# Fitting an antibody to a Blastocystis glutaredoxin domain-containing protein

Let's begin with an arginine. It sits on a strand of our target, a glutaredoxin domain-containing protein from Blastocystis, bringing a positive charge to a site that also holds leucines, isoleucines and the chain's amino terminus.

Here is the target, possibly one domain of the full protein: MDYCILLTSNLDSRYLNNVNMLKTYFENRGIPYDEIDGAESKNRKLRDILMKVAVDNGGKAEYPSLFIMRSNRNIQFVGNWHRIQMILDNDCISPEDLKKMPEVYTFGRYFRDIL

And here is our starting antibody Fv: VH: QVQLQESGPGLVKPSETLSLTCTVSGGSISGGGYINGWIRQPPGKGLEWIGSIRGKTGTSYNPSLKSRVTISVDTSKNQFSLKMNSMTAADTAVYYCAREDRLIYLLIGTDDDDQPMYWGQGTLVTVSS VL: QSALTQPPSVSGAPGQRVAISCTGSSANIGGGYNVHWYQQLPRTAPKLLIYGNSYRLSGVPDRFSGSQSGTSASLVITGLQPEDEADYFCQSDDANTNQLVFGTGTKVTVL

Backbone model:
Amino acid sequence: MDYCILLTSNLDSRYLNNVNMLKTYFENRGIPYDEIDGAESKNRKLRDILMKVAVDNGGKAEYPSLFIMRSNRNIQFVGNWHRIQMILDNDCISPEDLKKMPEVYTFGRYFRDIL
Amino acid sequence: QVQLQESGPGLVKPSETLSLTCTVSGGSISGGGYINGWIRQPPGKGLEWIGSIRGKTGTSYNPSLKSRVTISVDTSKNQFSLKMNSMTAADTAVYYCAREDRLIYLLIGTDDDDQPMYWGQGTLVTVSS
Amino acid sequence: QSALTQPPSVSGAPGQRVAISCTGSSANIGGGYNVHWYQQLPRTAPKLLIYGNSYRLSGVPDRFSGSQSGTSASLVITGLQPEDEADYFCQSDDANTNQLVFGTGTKVTVL
């Protein structure tokens, strides 16, 4: 079962409203997620692993960062905030128009097994 | 450390409904990475997965049992439950609750106190008239 | 999906090596799903020994080792001890249903 990992920091408020909007979006769509606070000492090892996954896959070690834990336990980096925003914007495209745009990233295409 | 404890009757009459509850301590039952489930073992036989639940509504059931099994969550009590209808002698088994934490796979090799699966002690359920 | 296949029993004298196979398919072990190994003494809950194919839990003797290749996994016990006499189960996930899948179980007898 695929689910999202949302890496945030309670010490980084730049995207606080945007992160709250994203969490509401996931909840309304029934997309399961865990929020990991990277500023908490108990999460240090997990944060460092996730930040390395982000950097190794074309991202930056920044908050927020979004990942998918896939059913086969592989982890996929989705993006830092600017890419997350692009994917959210693409979710406004109609299903009819999306059929003509197979390369466009949407959360529906990331989570076809959930939705 | 997370601990799981089964509770419920040890004796059920044929055709009646089994109701078991698992209480989780040392950790929250909620969260997308946690999968809470039920496994049984007939005496002298192997382990059989009954079903699991992610969150409150993400249920998955063994197809051979699906028609008579319901798993649910009570987050206010930090519990999850099993109901199994139409019990027969073949359902006599030790019933275990279990919890999987899939985030542990990211931590492999970094914390020897963590494990991906925790089990309750088990409760014997006998189906007898 | 069917259970993971294990031999019903294996045996060895103290100090010997035994190996327990766990044979699955592309829908589970072969799909990249990790294998866990449990030891079960009579009338007790399964005790996790190895998770993530090869990682021993704290307190598990290093004579226990796990490996995975293709659609199969193996638990090896070297230097077999009388206390190792138990049932052993492998466990993975099914890619199609996200269901738990258990091995058929292997009784280890110490001669």

That arginine is Arg73. Numbering runs sequentially along each chain; antibody residues carry VH or VL, and unlabelled residues belong to the target. Nothing here is measured in a lab: the structures are predicted, and each effect is judged from the modelled interface.

We compare each variant with the parent sequence, the best design up to that point.

## 1. VH G32A and R102Q

The calculation favors this pair, which becomes the parent sequence. In CDR-H1, VH Gly32 offered a backbone hydrogen bond to Asp34; alanine nestles against Tyr3, Pro32 and Tyr33, bonding backbone to backbone with the last. In CDR-H3, VH Arg102 lay against Tyr3 and close to Arg73, whereas glutamine only grazes them. Relief of that charge repulsion plausibly helps, though we can't yet separate the substitutions.

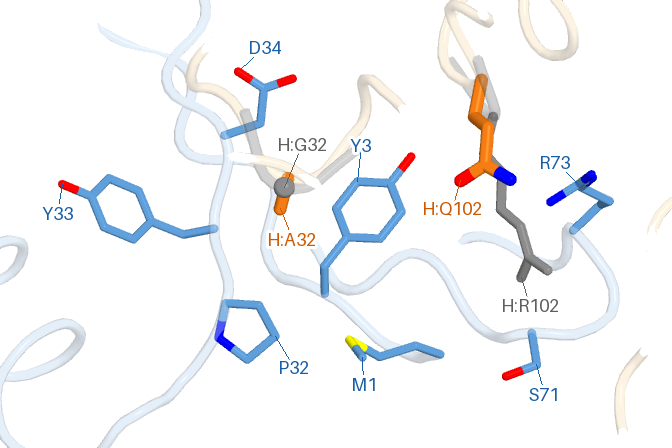
VH G32A and R102Q near Tyr3, Pro32, Tyr33 and Arg73, with old side chains gray, new ones orange and target residues blue. In every panel, a dashed line is a polar contact in that particular model; the text follows the consensus of the predictions, so the two can differ.

## 2. VH A32D, R54S and L107Y

This variant ranks far worse, so we discard it. The parent has VH Ala32 beside Tyr3, Pro32 and Tyr33, VH Arg54 of CDR-H2 against Met1, and VH Leu107 against Lys45 and Leu46. The model cannot place the variant reliably, leaving no new contacts to read. An aspartate near Asp34 could be repelled, but that is conjecture.

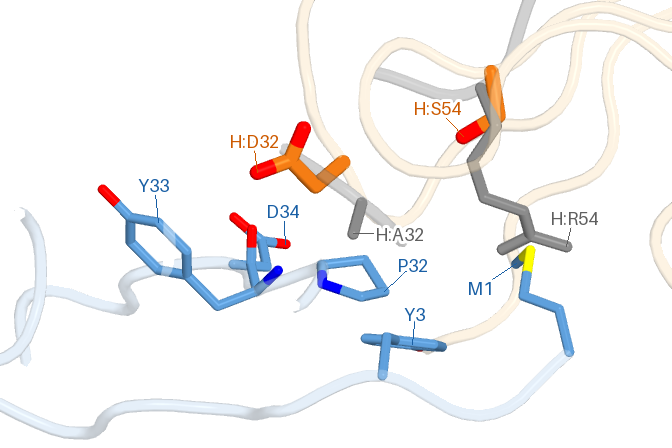
VH A32D and R54S with Met1, Tyr3, Pro32, Tyr33 and Asp34.

## 3. VH L106F and D112Q

We expect a weaker binder here, and the parent stays. VH Leu106 fits among Leu46, Met69 and Ile75; phenylalanine keeps the latter two but loses Leu46. Farther along CDR-H3, glutamine gives up the salt bridge from VH Asp112 to Lys45. A flat ring may suit this hydrophobic patch less well than a branched chain.

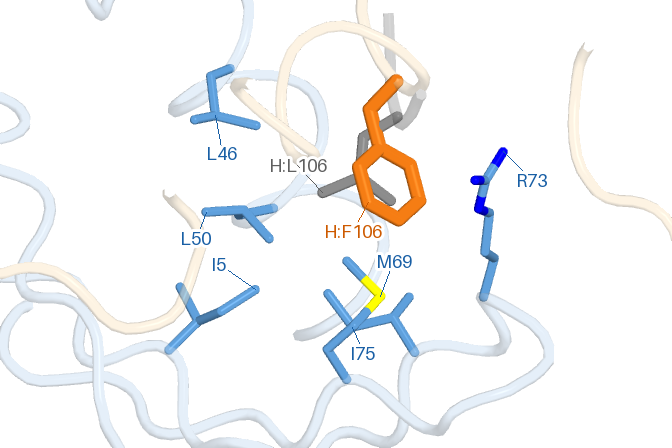
VH L106F among Leu46, Met69, Ile75 and their neighbours.

## 4. VH A32G, I35L and D112S

The ranking is essentially unchanged, and we keep the parent. Glycine at VH 32 sheds alanine's packing but retains the Tyr33 backbone bond and adds one to Asp34. Neither residue at VH 35 engages the target, and VH Ser112 merely brushes Lys45. Unless effects cancel, the methyl and the salt bridge are dispensable, which points toward VH R102Q as the earlier benefit.

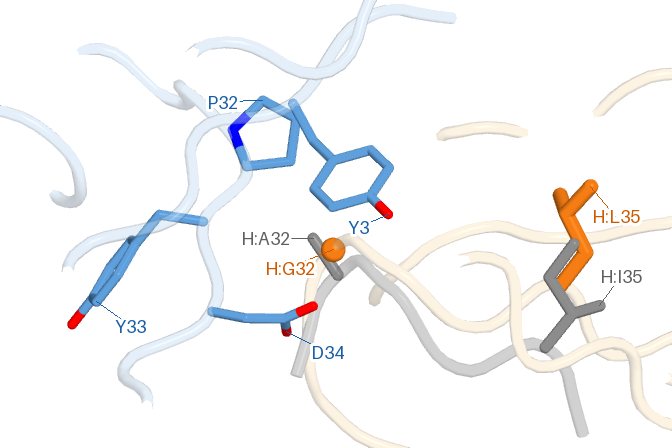
VH A32G and I35L with Tyr3, Pro32, Tyr33 and Asp34.

## 5. VH G33V and L103M, VL D93N

The calculation disfavors these, and none is kept. Valine at VH 33 turns glancing contact with Tyr3 and Asp34 into packing and a backbone bond to Asp34, while methionine at VH 103 preserves leucine's contacts with Ile5, Ile36 and Leu46. However, VL Asn93 in CDR-L3 forfeits aspartate's salt bridge to Arg73, and VH Ala32 trades its Tyr33 bond for one to Asp34. Those losses may outweigh the added packing.

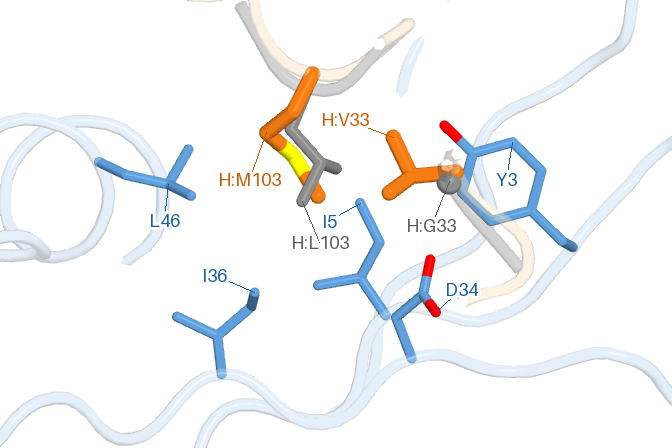
VH L103M and G33V beside Tyr3, Ile5, Asp34, Ile36 and Leu46.

## 6. VH L103R, Y105Q and D111Q

These CDR-H3 substitutions are predicted to destabilize the complex, so the parent stands. Arginine at VH 103 abandons Ile5, Ile36 and Leu46 and just skims Tyr3. VH 105 moves from Arg73 to Leu46, and VH 111 loses its salt bridge to Lys45. The antibody shifts, pulling VH Leu106 off Leu46 and Met69. A charge is probably unwelcome on so greasy a surface.

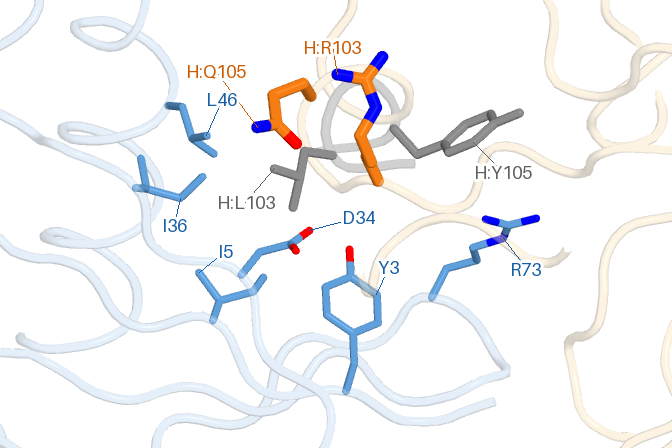
VH L103R and Y105Q with Tyr3, Ile5, Ile36, Leu46 and Arg73.

## 7. VH R54I and L107F

This pair is expected to reduce affinity and is dropped. Isoleucine at VH 54 contacts Met1 as arginine did, and phenylalanine at VH 107 adds Ile49 to leucine's partners, Lys45 and Leu46. Yet the pose shifts, and VH Ala32 loses its backbone bond to Tyr33. Extra bulk against the helix may come at the expense of fit elsewhere.

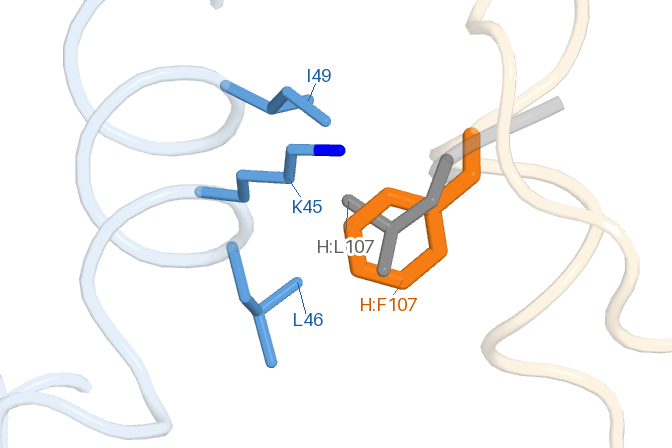
VH L107F beside Lys45, Leu46 and Ile49.

## 8. VH G33S, VL Y33S and L100E

This variant ranks better and takes over as the parent sequence. Where glycine hardly reached Tyr3 and Asp34, VH Ser33 rests against both and hydrogen bonds to Asp34. VL 33 loses its faint contact with Ser71 and Arg73, and VL 100 holds no lasting contact before or after. A small hydroxyl beside a carboxylate is an appealing explanation, although the VL substitutions may contribute.

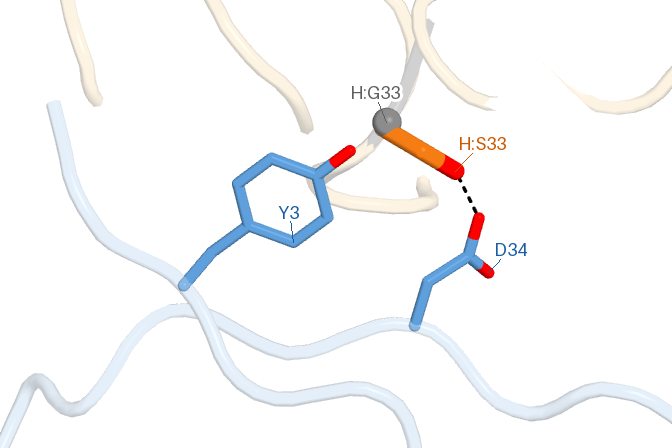
VH G33S beside Tyr3 and Asp34.

## 9. VH S33G and Q102R, VL A95G

The prediction is for a much weaker binder, and we set it aside. Glycine at VH 33 surrenders serine's packing and its bond to Asp34. At VH 102, glutamine's light touch on Tyr3 and Met69 gives way to arginine pressed against Arg73. VL Gly95 newly grazes Ser71. Both VH substitutions restore starting residues, strengthening our suspicion that the hydroxyl helps and the positive charge hurts.

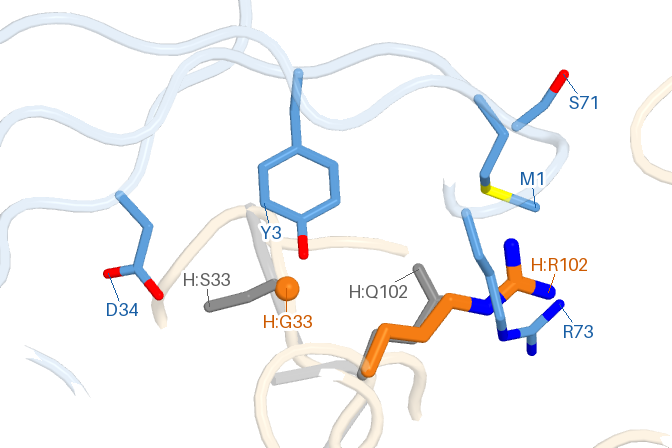
VH Q102R and S33G with Tyr3, Asp34, Ser71 and Arg73.

## 10. VH G58N, VL N34Q and D93Y

These are expected to enhance affinity, and all three carry forward. In CDR-L1, VL Asn34 hydrogen bonded to Arg73; the longer glutamine lies along that arginine, and the residue bonds to Asn74 and the backbones of Asn72 and Arg73. VL Asp93 had fallen out of contact, but tyrosine covers Ser71 and Asn72. VH Asn58 comes lightly against Met1 and Pro32.

The pose shifts: VH Arg54 gains Pro32 and a bond to Met1's backbone, while the bonds from VH Ala32 to Tyr33 and VH Ser33 to Asp34 are lost in their earlier form. The broader VL footing seems to compensate.

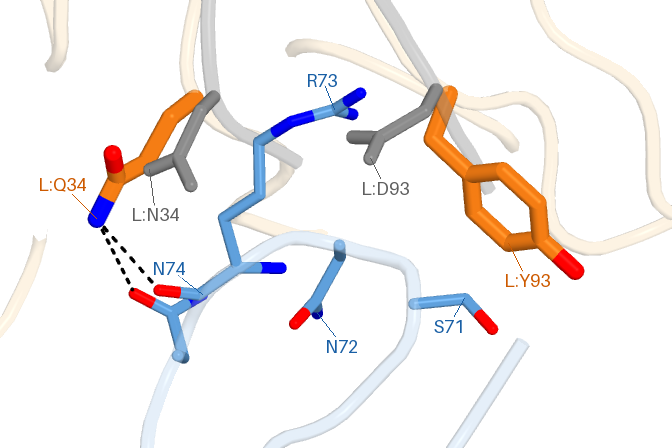
VL N34Q and D93Y beside Ser71, Asn72, Arg73 and Asn74, with the old binder laid onto the new pose.

## 11. VH R54K and Y105T, VL S33N

The calculation strongly disfavors this set; the parent remains. Lysine at VH 54 touches Met1 but loses arginine's backbone bond there, along with Tyr3 and Pro32. Threonine at VH 105 releases Arg73. VL 33 swaps marginal contact with Asn72 for Asn74, and neighbouring VL Gly32 and VL Gln34 lose bonds to the Asn72–Asn74 stretch. Positive charge alone apparently cannot reproduce arginine's contacts, though blame may be shared.

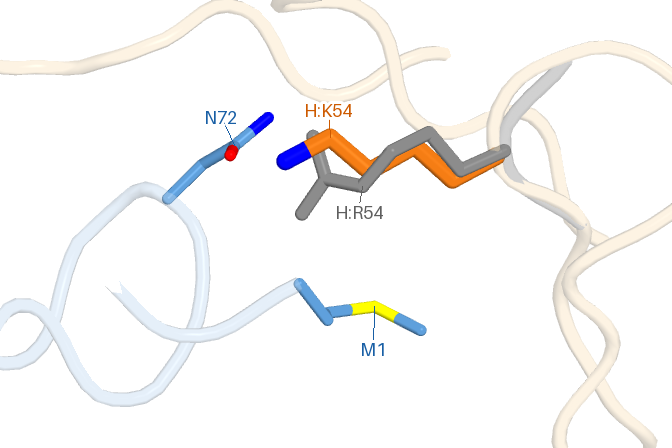
VH R54K with Met1 and Asn72, the old binder laid onto the new pose.

## 12. VH I35L, K56S and D112N

This one ranks about level with the parent, which we retain. Leucine at VH 35 meets Met1 just as isoleucine does, VH 56 stays clear of the target, and VH Asn112 only grazes Lys45, where aspartate had no stable contact. Little changes at the interface, consistent with the result.

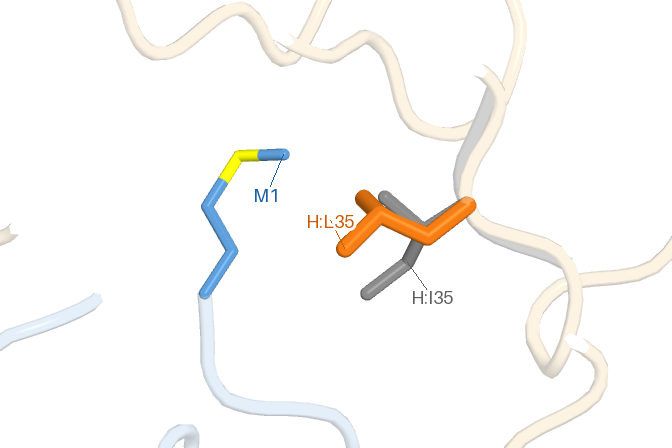
VH I35L beside Met1.

## 13. VH R54I, E100N and L103Y

We get a far worse ranking and keep the parent. No trustworthy pose emerges, so we know only what is replaced: VH Arg54 at Met1, Tyr3 and Pro32, the salt bridge from VH Glu100 to Arg73, and VH Leu103 against Ile5 and Leu46. Any of these could be responsible.

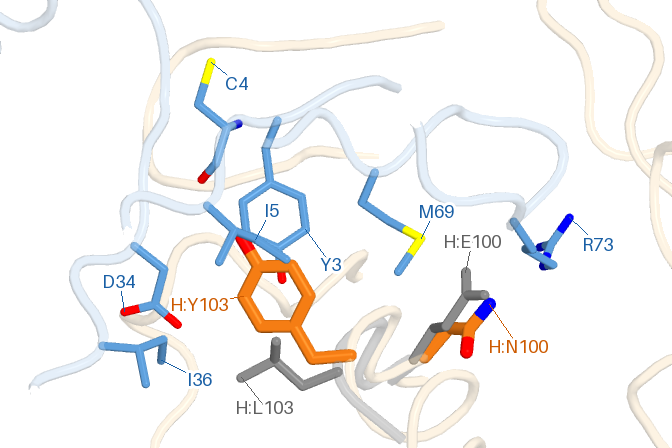
VH L103Y and E100N with Tyr3, Ile5, Ile36, Met69 and Arg73, the variant laid onto the earlier design's pose.

## 14. VH R54I and Q102D, VL G31A

This combination is predicted to destabilize the complex severely, and we leave it behind. The antibody docks differently, with VH Ile54 at Ser71, away from Met1. VH Asp102 bonds to Tyr3 and leans on Arg73, where glutamine lay against Tyr3 and Met69. VL 31 loses its slight contact with Asn72. An opposite charge near Arg73 evidently doesn't rescue this variant.

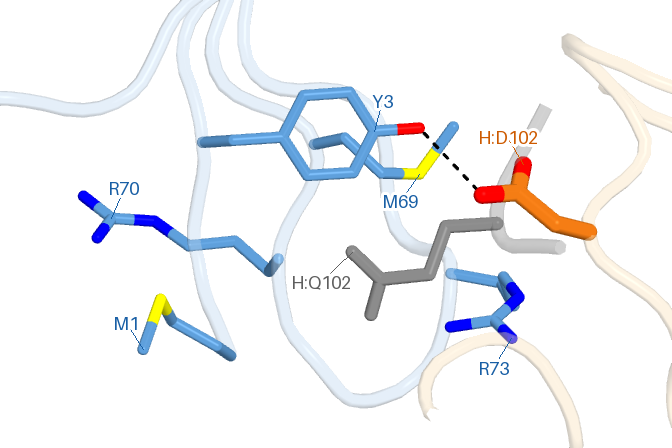
VH Q102D with Tyr3, Met69, Arg70 and Arg73.

## 15. VH I35L, S60G and Y105A

The calculation favors this variant, our new parent sequence. VH Leu35 maintains contact with Met1, VH Gly60 largely withdraws from it, and VH Ala105 gives up tyrosine's packing and hydrogen bond with Arg73. Meanwhile VH Ala32 gains Pro32, VH Leu103 gains Asp34 and VH Leu107 gains Lys45. Since VH I35L appeared in two neutral variants, the smaller side chains may let the loops settle; the contacts alone don't establish why.

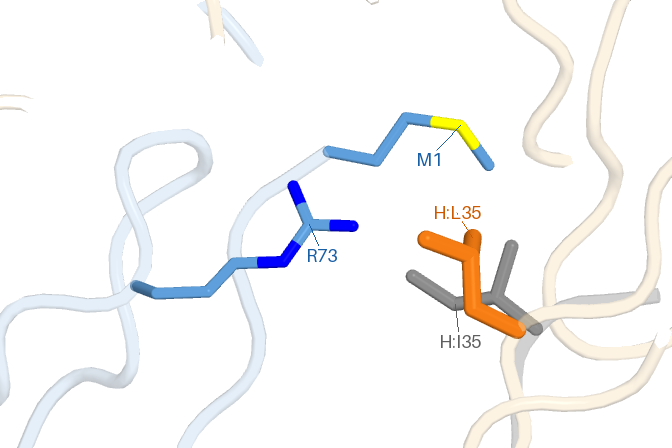
VH I35L with Met1 and Arg73.

## 16. VH S33Y, G60Y and T110D

These are expected to reduce affinity sharply and are not adopted. The binding mode changes: VH 33 leaves Tyr3 and Asp34 for a backbone bond to Asn72. VH Tyr60 still scarcely reaches Met1, and VH Asp110 loses threonine's faint contact with Lys45 and Ile49. The new rings may be too large for the parent's arrangement.

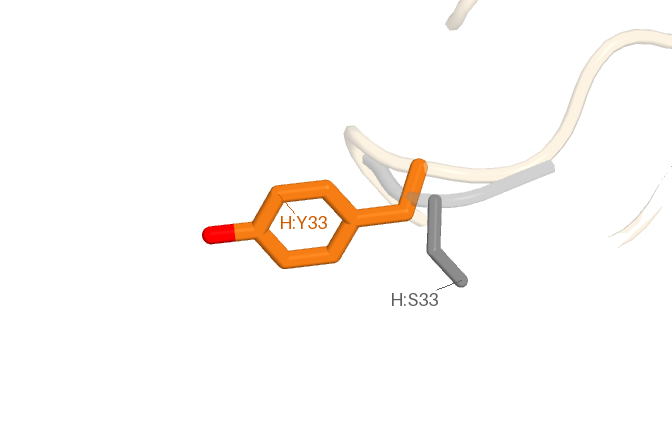
VH S33Y, with the old binder laid onto the new pose and no target residue close enough to draw.

## What this target wants

Variant 15 is our best design, ranking far better than the start, with a confidently predicted interface.

Its sequence is: VH: QVQLQESGPGLVKPSETLSLTCTVSGGSISGASYLNGWIRQPPGKGLEWIGSIRGKTNTGYNPSLKSRVTISVDTSKNQFSLKMNSMTAADTAVYYCAREDQLIALLIGTDDDDQPMYWGQGTLVTVSS VL: QSALTQPPSVSGAPGQRVAISCTGSSANIGGGSQVHWYQQLPRTAPKLLIYGNSYRLSGVPDRFSGSQSGTSASLVITGLQPEDEADYFCQSYDANTNQEVFGTGTKVTVL

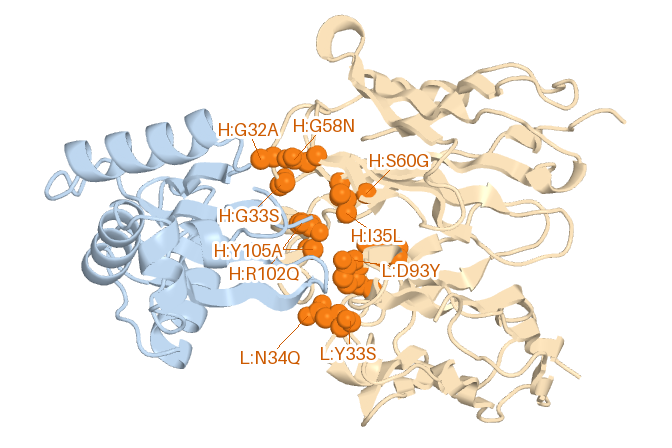
The final complex, with the target pale blue, the binder pale orange and side chains that differ from the start as orange spheres.

Because substitutions came in groups, our advice for individual positions is inference. Around Arg73, the predictions favor acidic partners, with VH Glu100 and VL Glu100 both forming salt bridges in the final model, and neutral glutamine at VH 102. Alongside, they favor VL Gln34 bonding to Asn72 and Asn74, and VL Tyr93 covering Ser71 and Asn72.

On the hydrophobic surface, they favor leucines: VH 103 against Tyr3, Ile5 and Ile36, VH 106 among Leu46, Met69 and Ile75, and VH 107 against Lys45 and Leu46. Near Tyr3 and Asp34, they favor small residues, alanine or glycine at VH 32 and serine at VH 33. Keep VH Arg54 reaching Met1, Tyr3 and Pro32, since every variant replacing it ranks worse.

The predictions argue against aromatic rings in place of those leucines, charge at VH 102 or VH 103, and bulk at VH 33. They appear to need neither a tyrosine at VH 105 nor a salt bridge from VH 112 to Lys45.